Biochemist: How does a small helical binder grip a surface where greasy side chains lie among charged and polar ones, spread over helices, strands and loops? That is the problem posed by ribosome-binding factor A.

The target sequence is: MDQKRLKRLEELLKEEIASLIASGEVRDPRVNTFVSVTRVEPSRDGSTAKVWVSCLSEEEGAAALAAQGLNSAAGFIQSQIGRRVRLRLTPVLRFLEDRGIREGFEMTEKIKEILKE

The starting minibinder, 69 residues long, is: QSPVARGIERPKRKLPEYRRLAAALERKIERMDPGSRRARENRRLLRGTLRFIALYARPLGQAIRIAAQ

The predicted pose of the binder on its target:
């Protein structure tokens, strides 16, 4: 699959997964409407895709729990994508915590310590 | 105001604080020996913090747009 088609697949997956999360169709208590899809990386042949998620909540562990809930629902999500869009191959999904928000909170605390020096 | 709206607005309240922290770190770096290990470490921290600020500002807008679909 060429780079242009991979980018189109990436954007399509990001949109469809985000829609399923926002509508509440993923019925796992670890997944709520404040979970955001931040990055999607399809494999070269489009058979699999990694999906990074974050949570707007400052609650510790929220993004990791969301990833766990989404992985539990990965087959359901894959099936819903296959029903909603026409793809030759609907990728198998693997959800990962986007640690950027959690690490960002840690970075701000580290800056406060540095400024006290 | 709705619980959803309060939730979205509450995370953004800290955005000015985070920007002030990044600016203060930047000023501290300017006073350091630019070749030092400490200066390099603090520049990495500043870069990471600026990326965090961008992500922090964006997820609320993204969540609102998704919910409006």

Structural biologist: Every structure and binding outcome here is computed, and none is measured. In the starting model, both binder helices lie against the target helix running from Ile101 to Leu115, with further contacts at the target's loop residues Phe34 and Leu56.

Biochemist: With that as the working design, what does the replacement G48I do?

Structural biologist: Gly48, in the binder's second helix, only grazes target Met107. The mutant is predicted to bind much more weakly. No reliable complex emerges, perhaps because isoleucine needs room where the helices approach closely.

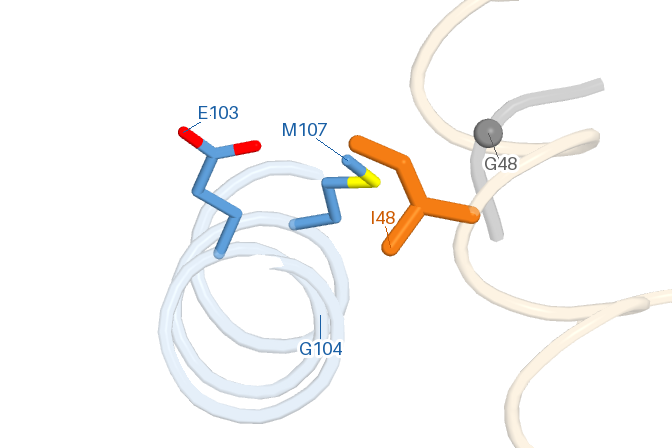
G48I laid onto the earlier pose, with the old residue gray, the new one orange, and target Glu103, Gly104 and Met107 blue. The close-ups each come from a single predicted structure, whose polar contacts are dashed; the discussion ignores those that don't recur across predictions.

Biochemist: What about F52Y with Y56V, in the same helix?

Structural biologist: Phe52 nestles against target Ile101, Gly104, Phe105 and Thr108, and the binder's Tyr56 also meets Phe105. Predicted affinity decreases. The binder's placement becomes uncertain; burying a hydroxyl or losing an aromatic contact could each be responsible.

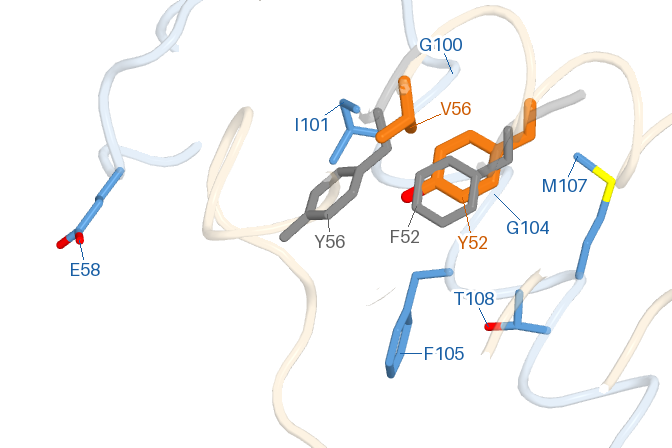
F52Y and Y56V beside target Ile101, Gly104, Phe105 and Thr108.

Biochemist: And P59D?

Structural biologist: Pro59, in the second helix, has no lasting contact with the target. This replacement is expected to enhance affinity greatly, and it enters the working design. Asp59 hydrogen-bonds to target Ser54 and rests against Ser36 and Leu56. Binder Pro11 also reaches Leu56, though binder Glu17 loses its salt bridge to target Lys112. A short polar side chain probably suits these strand serines, and removing proline may steady the helix.

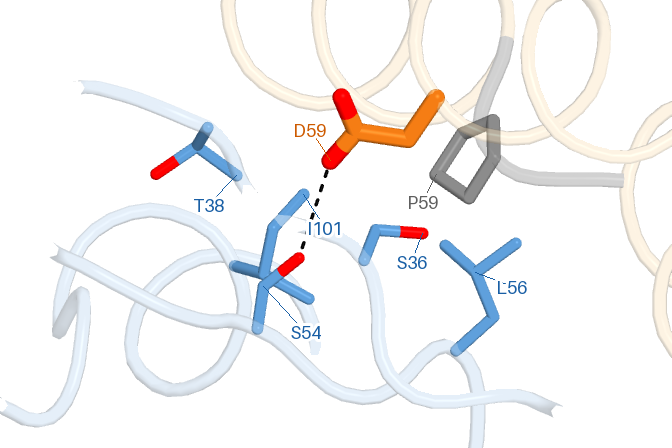
P59D with target Ser36, Ser54 and Leu56.

Biochemist: How does A24G compare with that design?

Structural biologist: Ala24, in the first helix, leans on target Leu115. Predicted affinity is essentially unchanged, so alanine stays. Glycine hardly reaches the leucine, suggesting that the methyl contact contributes little.

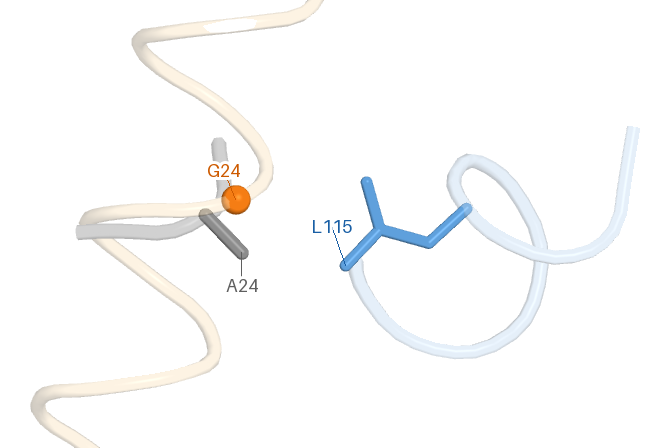
A24G opposite target Leu115.

Biochemist: What happens with P11R?

Structural biologist: Pro11, in the first helix, touches target Phe34 and Leu56. This mutant is predicted to bind more weakly and is set aside. Arg11 keeps the Leu56 contact and hydrogen-bonds to target Ser36, but leaves Phe34. Binder Asp59 loses its contact with Ser36, and binder Leu60 its contact with Leu56, so the new bond may come at their expense.

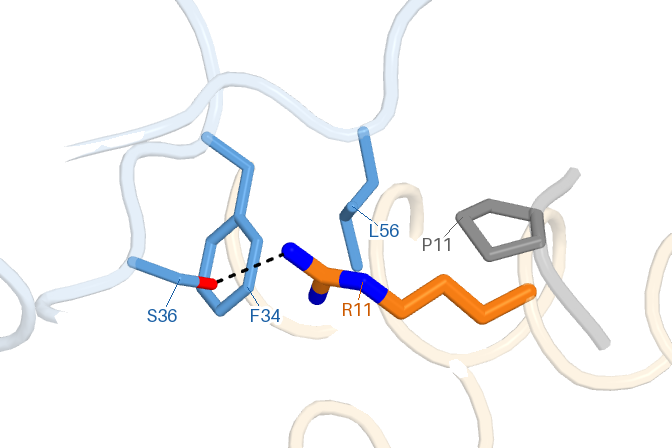
P11R with target Phe34, Ser36 and Leu56.

Biochemist: And N42Y together with Q62R?

Structural biologist: Both are in the second helix, where Asn42 brushes target Ile114 and Gln62 skims target Lys14, Ala18 and Val37. Predicted affinity holds level, and neither is kept. Tyr42 settles against Ile114, but Arg62 brings a positive charge near Lys14, and binder Lys28 loses its hydrogen bond to the Ile114 backbone. Gains and losses may cancel.

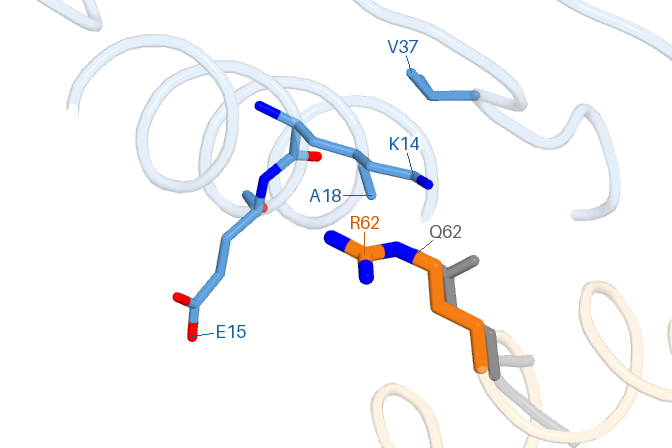
Q62R near target Lys14, Glu15, Ala18 and Val37.

Biochemist: What of P3T with A24M, in the first helix?

Structural biologist: Pro3 touches target Thr33, with a backbone hydrogen bond, while Ala24 meets target Leu115. The pair is expected to leave affinity about the same and is not adopted. Both new side chains keep their partners, though the hydrogen bond goes, so it seems dispensable.

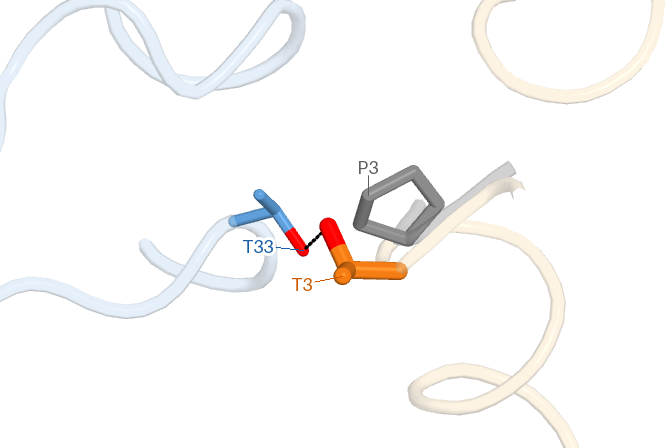
P3T beside target Thr33.

Biochemist: How does R10H fare?

Structural biologist: Arg10, in the first helix, forms a salt bridge with target Glu58. The mutant is predicted to bind about as tightly, and arginine stays. Histidine hydrogen-bonds to the same glutamate, apparently an adequate substitute.

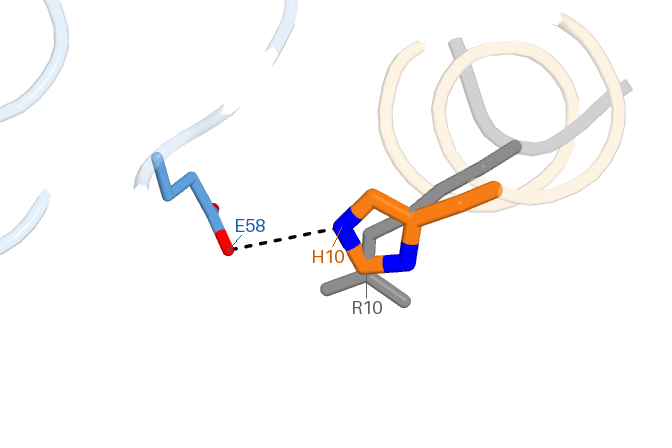
R10H with target Glu58.

Biochemist: And I8S combined with L25R?

Structural biologist: In the first helix, Ile8 lies against target Phe34 and Leu25 against target Ile111. Predicted affinity decreases sharply. There is no trustworthy bound arrangement to inspect, but both replacements put polar groups opposite hydrophobic partners, and either could be costly.

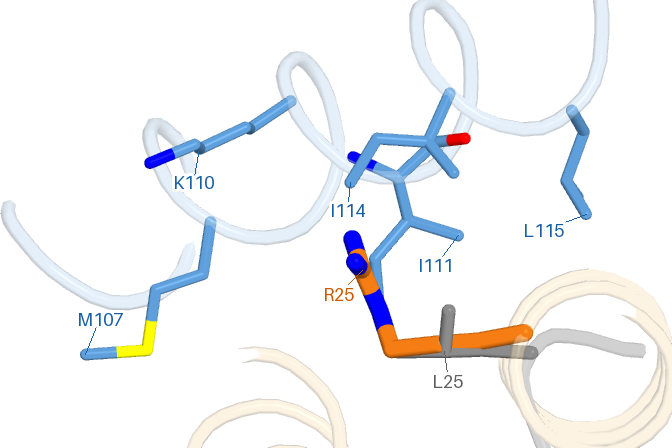
L25R laid onto the earlier pose, near target Ile111, Ile114 and Leu115.

Biochemist: What about two tryptophans, P11W and L25W?

Structural biologist: Pro11 contacts target Phe34 and Leu56, and Leu25 contacts target Ile111. Together the replacements are expected to reduce affinity greatly. The binder finds no convincing position, possibly because one or both rings are too bulky.

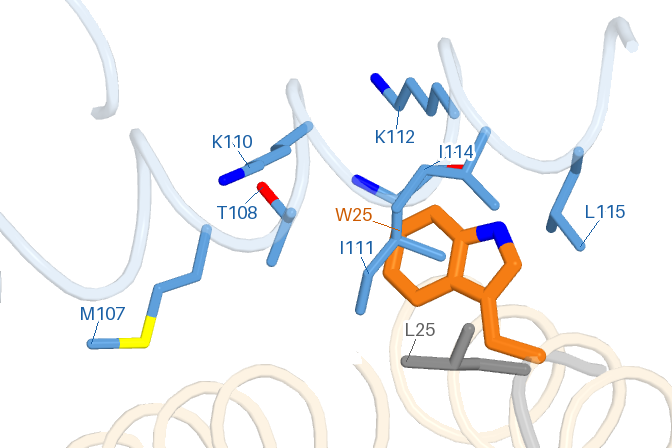
L25W superimposed on the earlier pose, facing target Met107, Ile111 and Ile114.

Biochemist: And F52V by itself?

Structural biologist: Phe52 spans target Ile101, Gly104, Phe105 and Thr108. With valine, the design is predicted to bind far more weakly. No dependable complex forms in the model. The target's glycine probably leaves a hollow that a phenyl ring fills and a short, branched side chain cannot.

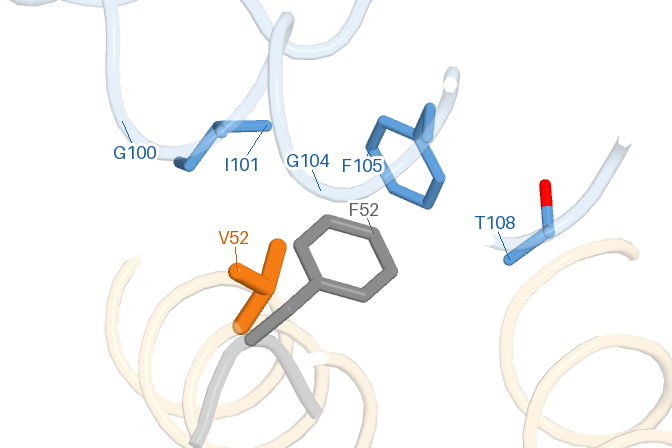
F52V among target Ile101, Gly104, Phe105 and Thr108.

Biochemist: What do L45M and L55A do?

Structural biologist: In the second helix, Leu45 sits against target Met107, Lys110 and Ile111, while Leu55 scarcely reaches target Ile101. Predicted affinity hardly moves, so the working design still carries only P59D. Met45 keeps the same partners and Ala55 remains marginal. Methionine plausibly serves as a flexible hydrophobe of similar size to leucine.

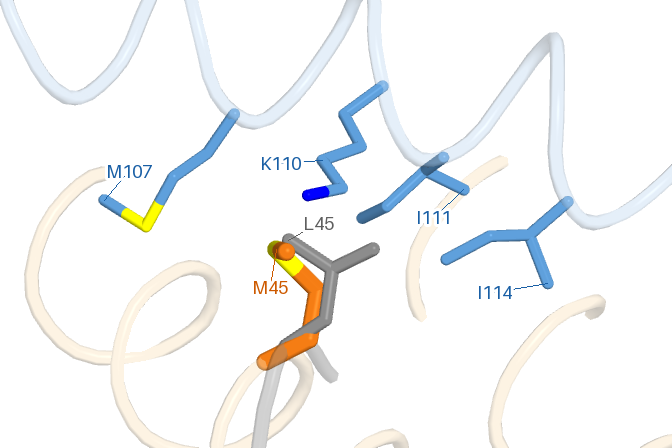
L45M against target Met107, Lys110 and Ile111.

Biochemist: Suppose P11R is paired with I66R?

Structural biologist: Pro11 rests on target Phe34 and Leu56, and Ile66, late in the second helix, on target Ala22. Predicted affinity increases, and both replacements join the working design. Here Arg11 retains both partners and hydrogen-bonds to the Leu56 backbone. Arg66 still touches Ala22, while binder Arg10 loses its salt bridge to target Glu58. Since P11R alone is unfavorable, Arg66 seems to tip the balance, either directly or by letting Arg11 sit differently. Its own contact doesn't explain how.

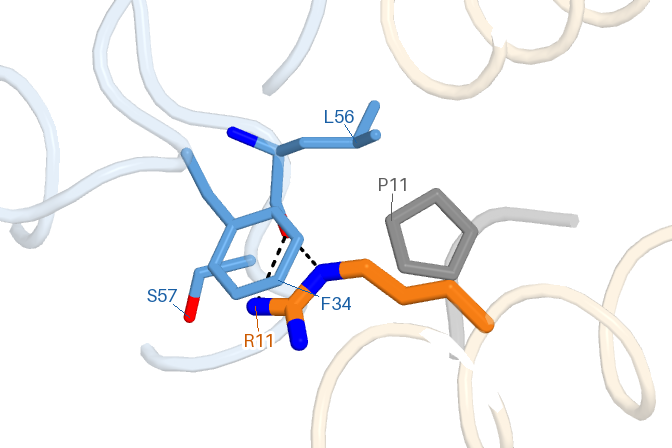
P11R with target Phe34, Leu56 and Ser57.

Biochemist: On that background, what does I8N do?

Structural biologist: Ile8 presses against target Phe34. The replacement is expected to reduce affinity substantially. Asparagine makes only glancing contact with the ring, and binder Ala63 loses its hold there too. That ring seems to need nonpolar cover, which an amide supplies poorly.

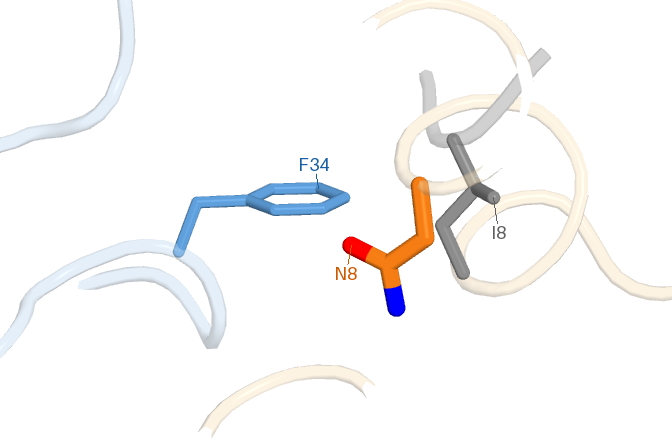
I8N beside target Phe34.

Biochemist: And L45Y with Y56W?

Structural biologist: Leu45 meets target Met107, Lys110 and Ile111, while Tyr56 now touches target Leu56 and Phe105. This mutant is predicted to bind much more weakly. Its docking is unresolved; either larger side chain might crowd an already close fit.

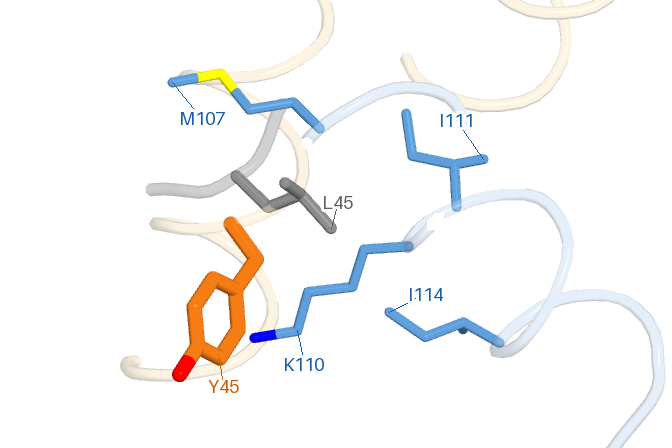
L45Y laid onto the earlier pose, with target Met107, Lys110, Ile111 and Ile114.

Biochemist: What about A24I?

Structural biologist: Ala24 still leans on target Leu115. Predicted affinity decreases steeply. Isoleucine keeps that contact, but distant ones shift: binder Arg11 loses target Phe34 and its bond to the Leu56 backbone, while binder Arg66 gains backbone hydrogen bonds at target Thr33 and Val35. Glycine and methionine are tolerated in the earlier background, so size alone is an unlikely cause. Branching next to the backbone may tilt the binder.

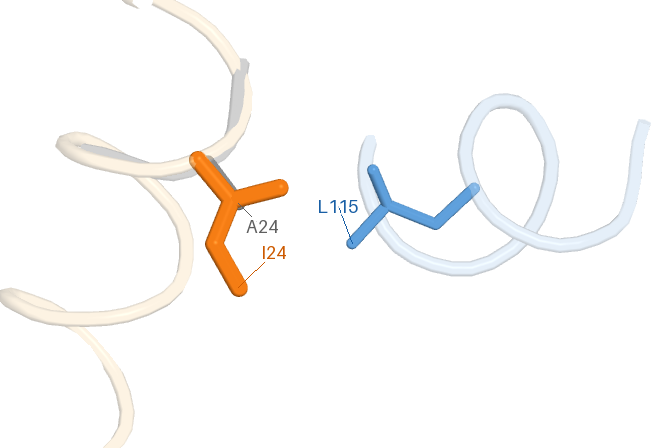
A24I at target Leu115, with the old binder laid onto the new pose.

Biochemist: How does G7V turn out?

Structural biologist: Gly7, in the first helix, lies just within reach of target Phe34. Valine is expected to reduce affinity. It contacts target Leu56, and binder Arg10 and Arg11 gain salt bridges to target Glu58. However, binder Ile8 and Arg11 come off Phe34, and binder Tyr18 loses its hydrogen bond to Glu58. The added bulk probably displaces more useful packing.

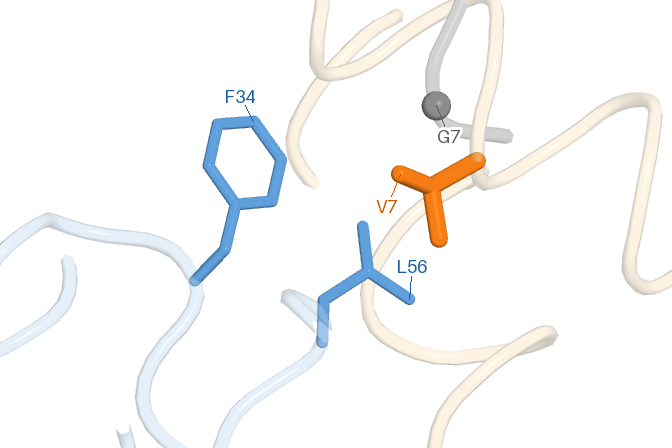
G7V with target Phe34 and Leu56.

Biochemist: And A63G?

Structural biologist: Ala63 touches target Phe34 from the second helix. Predicted affinity decreases markedly. Glycine only skims Phe34 and target Leu56, and binder Ile8 and Arg11 lose the ring too, although some contacts form elsewhere. The methyl group may hold this cluster together, and glycine may also loosen the helix.

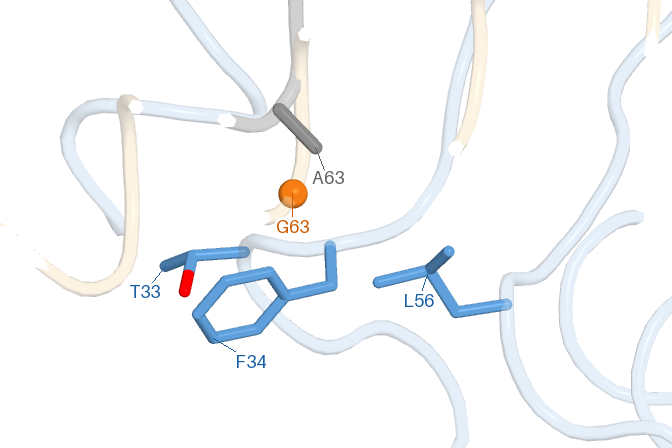
A63G near target Thr33, Phe34 and Leu56.

Biochemist: What about L21F with A24W?

Structural biologist: In the first helix, Leu21 fits against target Thr108, Ile111 and Lys112, and Ala24 against target Leu115. The mutant is predicted to bind far more weakly. It cannot be placed with confidence, perhaps because one or both aromatic groups push the helices apart.

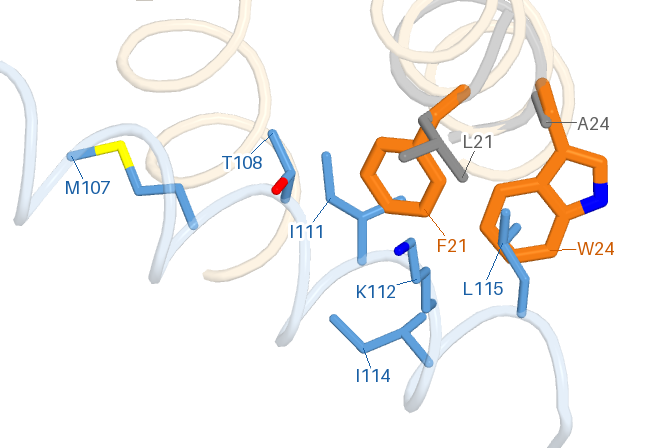
L21F and A24W overlaid on the earlier pose, with target Thr108, Ile111, Lys112 and Leu115.

Biochemist: Which design comes out best overall?

Structural biologist: The one carrying P11R, P59D and I66R. It is predicted to bind much more tightly than the start, and its interface is modelled with confidence.

Its sequence is: QSPVARGIERRKRKLPEYRRLAAALERKIERMDPGSRRARENRRLLRGTLRFIALYARDLGQAIRRAAQ

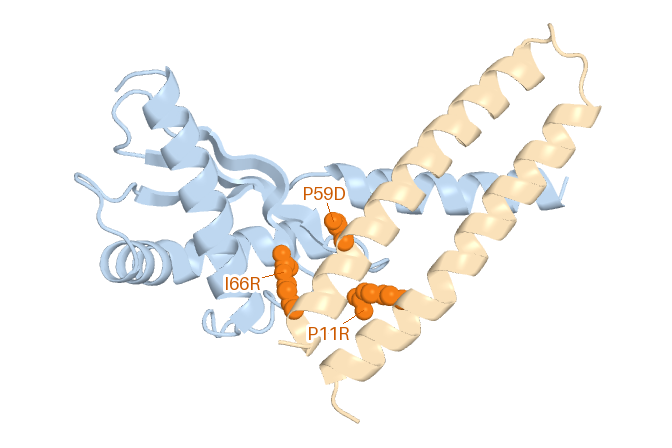
The final complex, with the target pale blue, the binder pale orange, and the side chains changed by P11R, P59D and I66R as orange spheres.

Biochemist: So what does this target want from a binder?

Structural biologist: The predictions favor two hydrophobic patches with polar edges. Along the target helix, they favor phenylalanine at binder position 52, tyrosines at 18 and 56, and leucine-sized hydrophobes at 21, 25 and 45, though only Phe52 is tested alone. Around target Phe34, they favor the binder's nonpolar Ile8, small Ala63 and unobtrusive Gly7.

At the edges, they favor aspartate over proline at binder position 59, although its hydrogen bond to target Ser54 is absent from the final model, and arginine at 11 when accompanied by arginine at 66. Binder positions 3, 10, 42, 55 and 62 appear tolerant of the replacements tried.

They disfavor branched side chains in place of the binder's Gly7, Ala24 or Gly48, shrinking Phe52 or Ala63, and making Ile8 polar. The paired mutants also caution against charge or larger rings at the leucines facing the target helix. Extra hydrogen bonds and salt bridges are not expected to make up for disturbed packing around target Phe34.